# Nanobody variants against an ArsR family regulator

The target is an ArsR family transcriptional regulator from Euryarchaeota.

Target sequence: MYQRILKLLENEESPLSAETISEKTKESLMKTKSLLLRLQEEGKVESTKKDDIIVWQIKKKDDVEKKFEKMGR

Starting nanobody binder, numbered sequentially along the chain: QVQLQESGGGLVQPGGSLRLSCAASGFTSPAFLDYWVRQAPEKGLEWVSTIAGSRGNTYYKDSVKGRFTVSRDNAKNTLYLQMNSLKPEDAAQYYCAREVNYFFGGGSYYYRGQGTQVTVSS

Modelled complex:
């Protein structure tokens, strides 16, 4: 299950909602959200809010620089 | 009041070593990622290393792999960066930074210290 989420997100160019991930992996929404939060804690995925929807994607190393560079200004 | 305080910077010769420390205080969430980032004069901020969450997965920029080691002592709330085989291109203001995650996703809070200077000179 864990690897199925990572593989799905690695193959997608756009961030996905937990609902969409749940549908594509054929796993319950509650379990999907739990696994996404664990992957976020491990630094493997990240979440953002887009048009009031929480979406998920693979965490990219270069995005770290942009996030802290923006705050450091 | 959350705080990150770096220390351990200084002047070192090429090939030398330094150990940076970052004391964290006031954080209540156990779900966070810690980073070392650096900024050289007239350059942008550069990611150096990550240590992730309670499990302690580590990640490094390719140019520092094998020379730098990030670690964390959770009992002391202190993040470390051991820097060996220092090169002139490593000279920069080094910052520790913390990303604190929400329980249900939807973004993060980002915190950064004031930095500590590392100078590498012949």
């Amino acid at each position: 299950m864990y690897q199925r989420i990572l593989k799905l997100l690695e193959n997608e160019e756009s961030p996905l909602s937990a609902e969409t991930i749940s549908e594509k992996t054929k796993e319950s929404l509650m379990k999907t959200k739990s696994l996404l939060l664990r992957l976020q804690e491990e630094g493997k995925v990240e979440s953002t809010k887009k048009d009031d929807i929480i979406v998920w994607q693979i965490k990219k190393k270069d995005d770290v620089e942009k996030k802290f560079e923006k705050m450091g200004r | 009041q959350v705080q990150l305080q770096e220390s351990g910077g200084g002047l070192v010769q090429p090939g030398g070593s330094l150990r940076l420390s970052c004391a964290a205080s006031g954080f209540t969430s156990p779900a966070f990622l810690d980073y070392w980032v650096r900024q050289a004069p007239e350059k942008g901020l550069e990611w150096v290393s990550t240590i992730a969450g309670s499990r302690g997965n580590t990640y490094y920029k390719d140019s520092v792999k094998g020379r730098f080691t990030v670690s964390r002592d959770n009992a002391k709330n202190t993040l470390y960066l051991q820097m060996n085989s220092l090169k002139p291109e490593d000279a920069a203001q080094y910052y520790c930074a913390r990303e604190v995650n929400y329980f249900f996703g939807g973004g993060s809070y980002y915190y950064r210290g004031q930095g500590t200077q590392v100078t590498v000179s012949s």

The structures and binding effects described here, however plausible, are computed predictions rather than measurements.

## 1. Tyr111 to Leu

Would changing Tyr111 to Leu in the binder's CDR3 disrupt binding to the target?

Prediction: Yes, binding is expected to weaken, and the starting design remains the baseline.

Tyr111 only grazes target Phe68 and Met71. With leucine, the binder cannot be placed reliably on the target. Such light contacts do not readily explain the loss, though the ring may help support the loop.

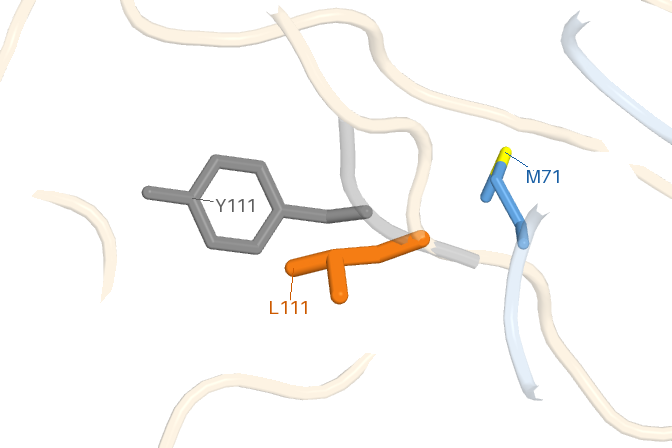
Tyr111 to Leu, with the old side chain in gray, the new one in orange and target Met71 in blue. Only one of the repeated predictions is pictured each time, with dashes for its possible hydrogen bonds; the text goes by what most predictions agree on, which may be fewer bonds.

## 2. Tyr102 to Asn

Does changing Tyr102 to Asn in the binder's CDR3 improve binding?

Prediction: Yes, predicted binding improves greatly, and this variant becomes the baseline.

Tyr102 has no consistent contact with the target, and the smaller, polar asparagine merely brushes target Gln40. That hardly accounts for so large a gain. Asparagine may instead suit the shape of the loop better.

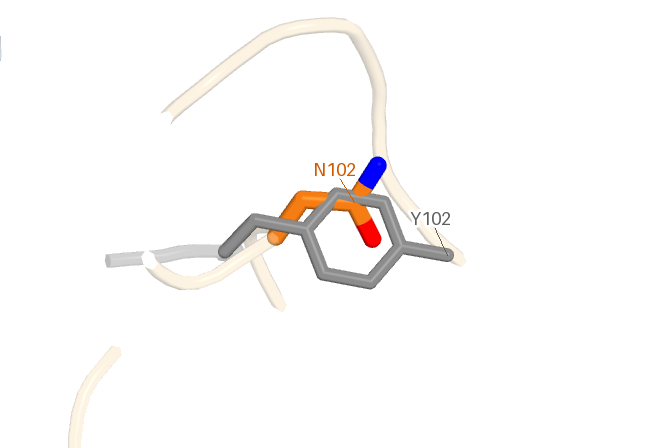
Tyr102 to Asn, with no target residue near enough to be drawn.

## 3. Tyr35 to Arg

With Tyr35 to Arg in CDR1, does the binder hold the target less or more avidly than the baseline does?

Prediction: Far less avidly, as modelled. Tyr35 stays.

The tyrosine rests against target Val64 and Phe68, a hydrophobic patch on a helix. The arginine variant has no dependable pose, so its contacts are unknown. A charged group is probably a poor substitute for a ring against these nonpolar side chains.

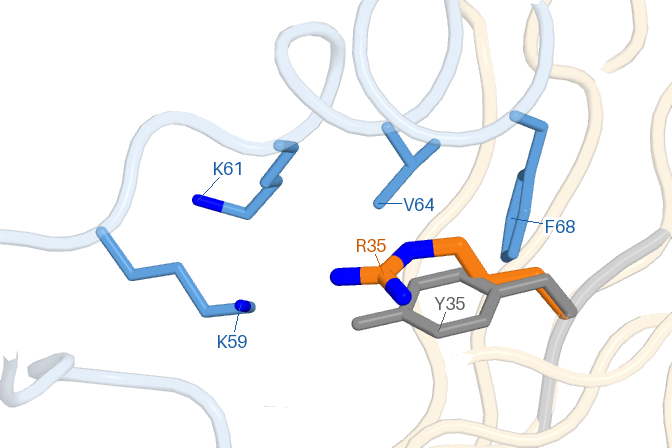
Tyr35 to Arg, with the variant laid onto the baseline's pose beside target Lys59, Lys61, Val64 and Phe68.

## 4. Ala31 to Pro

Would changing Ala31 to Pro in the binder's CDR1 disrupt binding?

Prediction: Yes, computed binding is weaker than for this baseline, which is retained.

Neither residue makes steady contact with the target here, but other contacts shift. Binder Phe32 now meets target Gln40, and binder Leu33 meets target Gly43 and Lys59. Meanwhile, binder Trp47 loses its packing against target Val64, as does binder Asn101 against target Gln40. Proline restricts the backbone, so it may act by repositioning its neighbours.

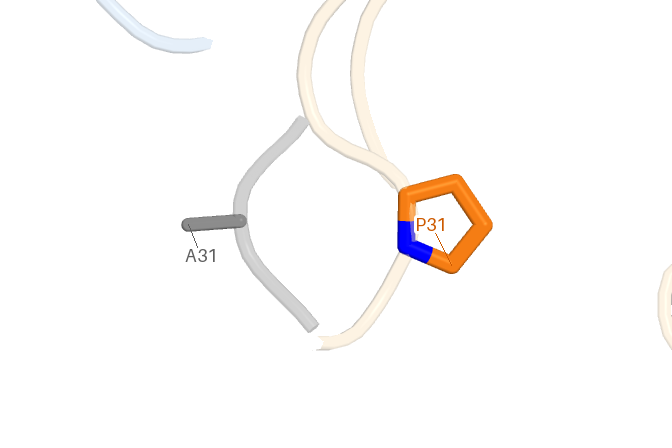
Ala31 to Pro, with the old binder laid onto the new pose and no target residue close enough to show.

## 5. Tyr59 to Asp

Does changing Tyr59 to Asp in the binder's CDR2 improve binding?

Prediction: No, it is expected to make binding worse. Tyr59 is kept.

The tyrosine hydrogen-bonds to the backbone of target Glu42 and lies against target Lys61. Aspartate loses that bond and scarcely reaches the lysine, despite their opposite charges. The salt bridge from binder Arg55 to target Glu42 also goes, along with the packing of binder Trp47 against target Val64. Reach seems to matter more here than charge.

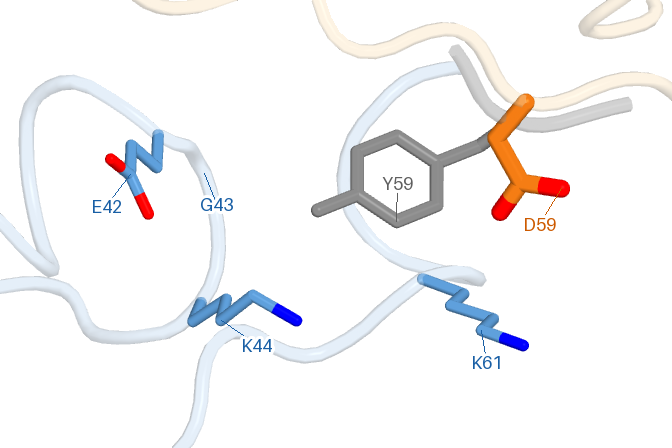
Tyr59 to Asp near target Glu42, Gly43, Lys44 and Lys61.

## 6. Ala52 to Tyr

Does the variant with Ala52 to Tyr in CDR2 bind less or more avidly than the baseline?

Prediction: It is expected to bind much less avidly, and the baseline stands.

The alanine's methyl group sits against target Glu42. With tyrosine, no reliable bound arrangement emerges. The likely reason is crowding, since a spot where a methyl already meets the target may have no room for a ring.

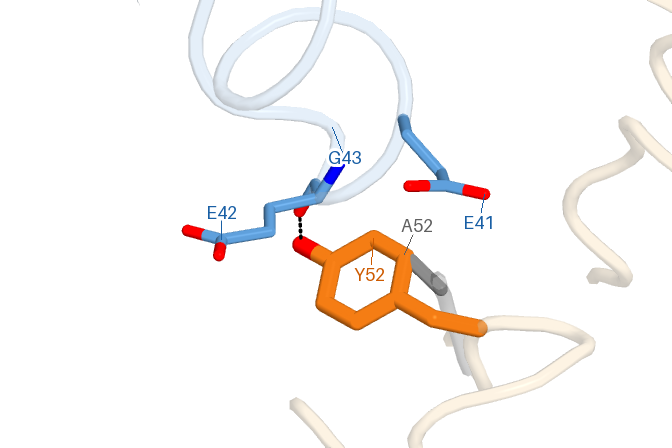
Ala52 to Tyr beside target Glu41, Glu42 and Gly43.

## 7. Leu33 to Ile and Asn101 to Phe

Would changing the binder's Leu33 to Ile in CDR1 and Asn101 to Phe in CDR3 disrupt binding?

Prediction: No, the pair greatly enhances predicted binding. Both replacements join Asn102 in the baseline.

Isoleucine, like leucine, only skims target Gln40, Glu41, Gly43 and Lys59. Phenylalanine keeps the asparagine's contact with target Gln40 and extends it to Glu41. Binder Ala31 also settles against target Glu41, while binder Arg55 loses its salt bridge to target Glu42.

A broad ring can cover the methylene groups of glutamine and glutamate, which offers a plausible explanation. Neither replacement is tested alone, however, so the gain belongs to the pair.

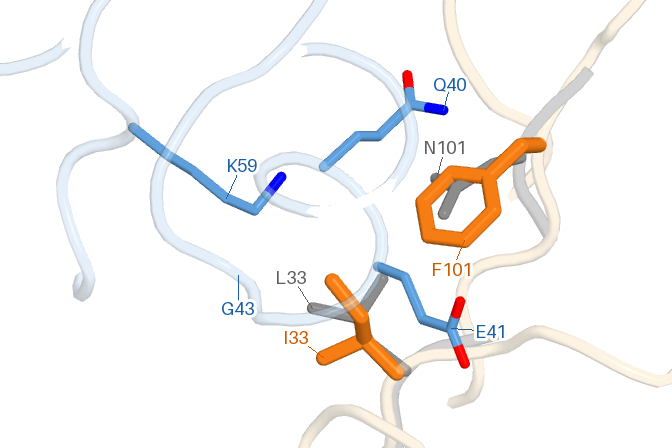
Leu33 to Ile and Asn101 to Phe, with target Gln40, Glu41, Gly43 and Lys59.

## 8. Gly105 to Ala and Gly107 to Arg

Does combining Gly105 to Ala with Gly107 to Arg in the binder's CDR3 improve binding?

Prediction: No, modelled binding becomes much worse. Both glycines stay.

Gly105 lightly touches target Lys49 and Ile54, and alanine retains only the touch on Ile54. Gly107 uses its backbone to hydrogen-bond with Ser47 in a target strand, including a main-chain pairing, whereas arginine only grazes that serine. Added side chains may keep the loop from lying along the strand, although this variant cannot separate the two effects.

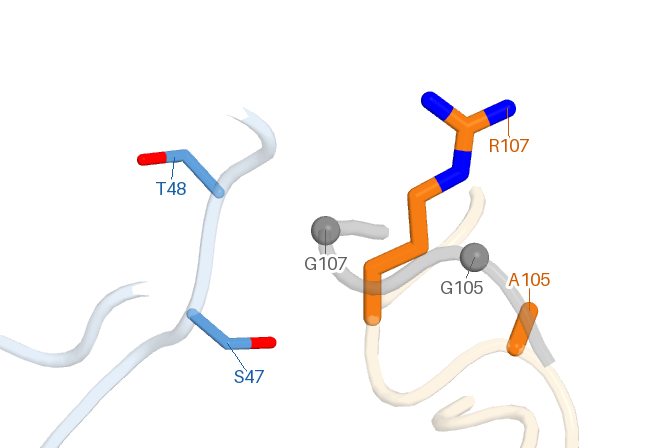
Gly105 to Ala and Gly107 to Arg, with target Ser47 and Thr48.

## 9. Tyr110 to Leu

Is the target bound less or more avidly after changing Tyr110 to Leu in the baseline's CDR3?

Prediction: Far less avidly, as computed. The baseline is unchanged.

Tyr110 hydrogen-bonds to target Lys59, nestles against target Val64, Lys67 and Met71, and forms a backbone-to-backbone hydrogen bond with target Gly72. Leucine packs against target Val64, Lys67 and Phe68 but makes neither bond. Among other shifts, binder Phe101 loses its packing against target Glu41. Hydrophobic contact alone appears insufficient at this position.

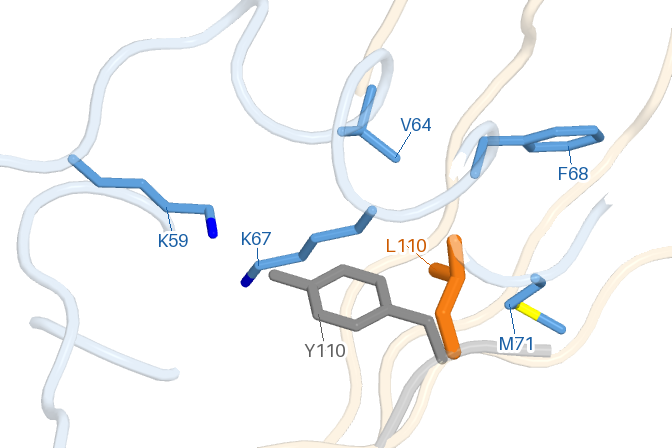
Tyr110 to Leu among target Lys59, Val64, Lys67, Phe68 and Met71.

## 10. Pro30 to Arg and Tyr110 to Leu

Would changing the binder's Pro30 to Arg in CDR1, together with Tyr110 to Leu, disrupt binding?

Prediction: Yes, predicted binding is severely disrupted, and neither replacement is kept.

Binder position 30 has no stable target contact as either proline or arginine. Leu110 lies against target Val64, Lys67, Phe68 and Met71, again without the hydrogen bonds to target Lys59 and Gly72. Since leucine alone causes a large predicted loss, it is probably responsible here too, and the arginine does not rescue it.

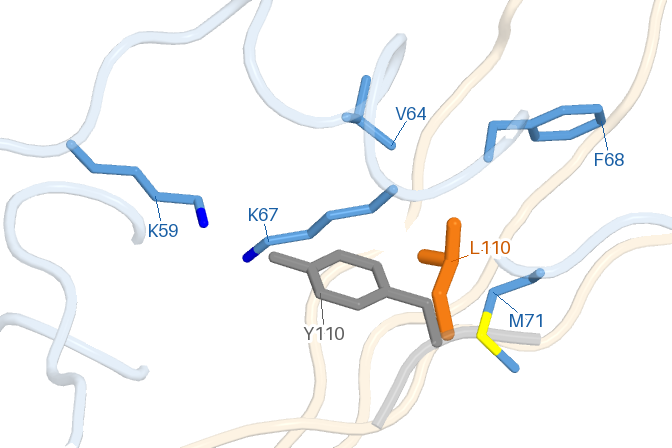
The Tyr110 to Leu site of this variant, with target Lys59, Val64, Lys67, Phe68 and Met71.

## 11. Tyr110 to Trp

Does changing binder Tyr110 to Trp improve binding?

Prediction: No, binding is expected to be far worse. Tyrosine stays.

Tryptophan covers the same target residues as tyrosine, namely Val64, Lys67 and Met71, yet the hydrogen bonds to target Lys59 and Gly72 disappear. Packing also shifts elsewhere, with binder Trp47 leaving target Asp62 and binder Tyr59 leaving target Lys61. An aromatic ring seems not to be enough, which suggests that tyrosine's hydroxyl and exact size matter.

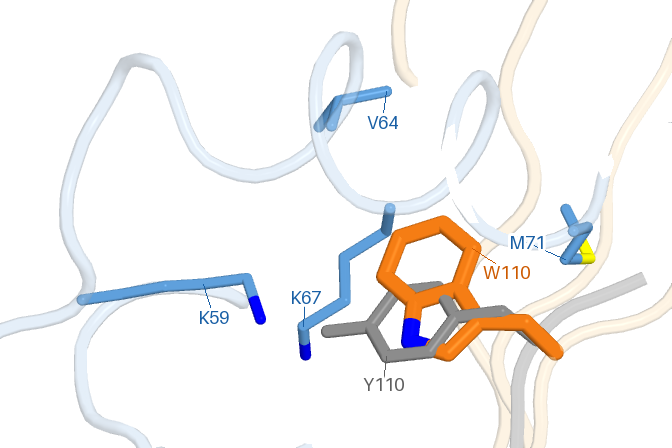
Tyr110 to Trp beside target Lys59, Val64, Lys67 and Met71.

## 12. Tyr110 to Asp

Does a binder carrying Tyr110 to Asp bind less or more avidly than the baseline?

Prediction: Much less avidly, as modelled, so the replacement is dropped.

Aspartate forms a salt bridge with target Lys67 and also contacts target Phe68 and Met71. It gives up the tyrosine's packing against target Val64 and its hydrogen bonds to target Lys59 and Gly72. The new charge pair apparently cannot make up for those losses.

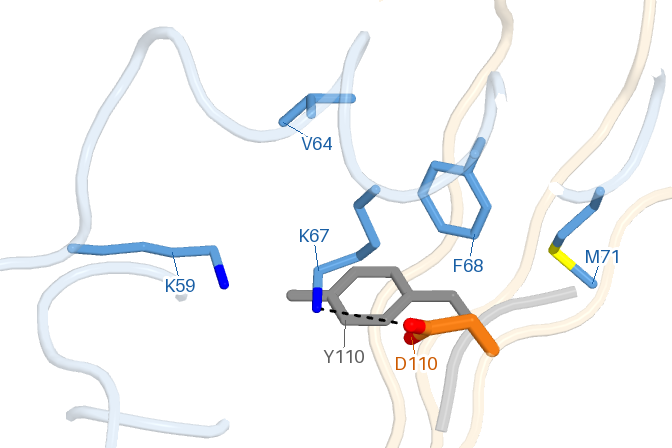
Tyr110 to Asp with target Lys59, Val64, Lys67, Phe68 and Met71.

## 13. Glu99 to Tyr

Would changing Glu99 to Tyr in the binder's CDR3 disrupt binding?

Prediction: Yes, computed binding falls sharply. Glu99 is retained.

The glutamate forms a salt bridge with target Lys59, the same lysine that binder Tyr110 engages. The tyrosine variant yields no trustworthy pose. Swapping a carboxylate for a bulky neutral ring presumably deprives the lysine of its charge partner and may also crowd the site.

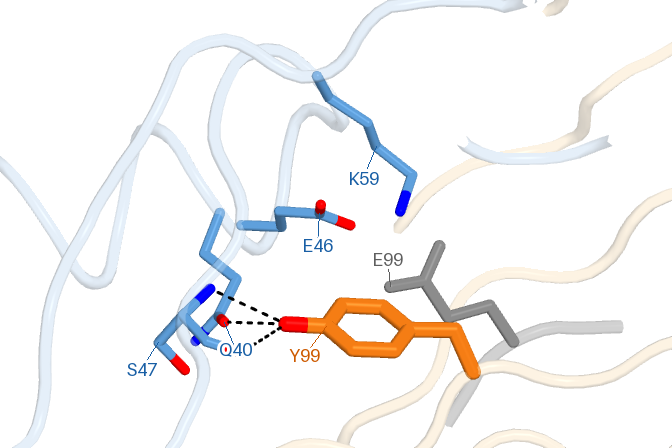
Glu99 to Tyr near target Gln40, Glu46, Ser47 and Lys59.

## 14. Ala31 to Lys and Tyr110 to Pro

Does changing the binder's Ala31 to Lys and Tyr110 to Pro improve binding?

Prediction: No, the pair makes predicted binding much worse, and the baseline stands.

Where Ala31 simply rests against target Glu41, lysine forms a salt bridge with it. Pro110 contacts target Lys67, Phe68 and Met71 but loses the hydrogen bonds to target Lys59 and Gly72. Proline has neither a hydroxyl nor a backbone NH to offer. The other replacements of Tyr110 make it the likelier cause, while the effect of Lys31 alone is unknown.

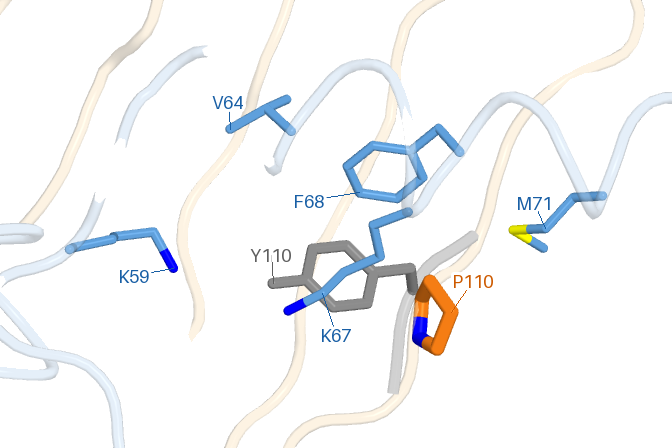
The Tyr110 to Pro site, with target Lys59, Val64, Lys67, Phe68 and Met71.

## 15. Gly107 to Tyr

Would you expect a binder with Gly107 to Tyr to bind less or more avidly than the baseline?

Prediction: Far less avidly, as computed. Gly107 stays.

The glycine's backbone hydrogen bonds to target Ser47 give way to a glancing contact. Binder Gly106 picks up a backbone hydrogen bond to that serine, apparently without compensating. Together with variant 8, this suggests that close approach to the target strand depends on glycine's small size or backbone freedom.

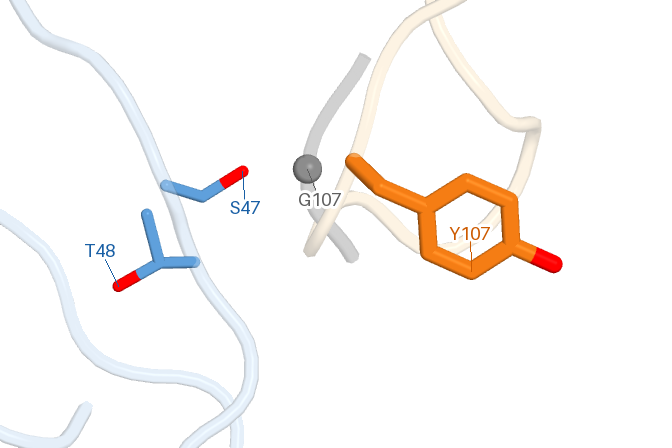
Gly107 to Tyr beside target Ser47 and Thr48.

## 16. Ala31 to Pro

Would changing binder Ala31 to Pro disrupt binding in the current baseline?

Prediction: No, it enhances predicted binding, and this variant becomes the baseline.

Proline keeps the alanine's packing against target Glu41. The new contacts arise in CDR2, where binder Ser54 hydrogen-bonds to target Glu41 through both backbone and side chain, and binder Asn57 meets target Glu42.

The same replacement lowers predicted binding in variant 4, which lacks Ile33 and Phe101. With that pair present, binder position 31 already lies against the target, so proline's rigidity may steady a useful loop shape.

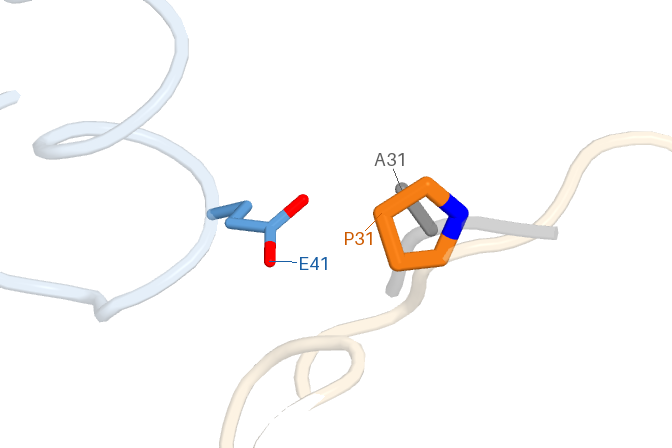
Ala31 to Pro beside target Glu41.

## The best design

Variant 16 ranks highest and is predicted to bind far better than the start. It carries Ala31 to Pro, Leu33 to Ile, Asn101 to Phe and Tyr102 to Asn, and its interface is modelled with confidence.

Final sequence: QVQLQESGGGLVQPGGSLRLSCAASGFTSPPFIDYWVRQAPEKGLEWVSTIAGSRGNTYYKDSVKGRFTVSRDNAKNTLYLQMNSLKPEDAAQYYCAREVFNFFGGGSYYYRGQGTQVTVSS

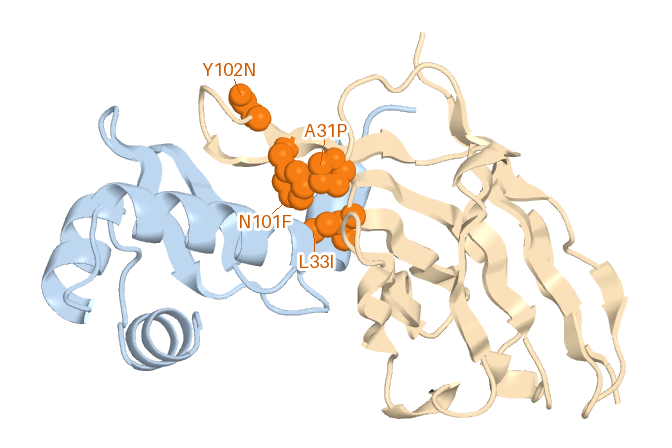
The whole final complex, with the target in pale blue, the binder in pale orange and the side chains that differ from the start as orange spheres.

## What this target wants from a binder

Around target Lys59 and the stretch from Val64 to Gly72, the predictions favor hydrophobic packing combined with well-placed polar groups. Binder Glu99 supplies a negative charge, Tyr110 both packs and hydrogen-bonds, and Tyr35 covers target Val64. Binder framework residues Val37, Leu45, Trp47, Tyr95 and Arg112 add packing, though no variant tests them.

Along target Gln40 to Glu42, the predictions favor a small binder residue at 52, a long hydrogen-bonding tyrosine at 59, and aromatic Phe101 together with Ile33. Pro31 is favored only with that pair present. At target Ser47 they favor the bare backbone of binder Gly107. They also prefer binder Asn102 and Tyr111, for reasons the contacts leave unclear.

The predictions argue against bulk at binder positions 52 and 107, arginine at 35, aspartate at 59, tyrosine at 99, and trading the hydrogen bonds of Tyr110 for packing alone or for a new salt bridge.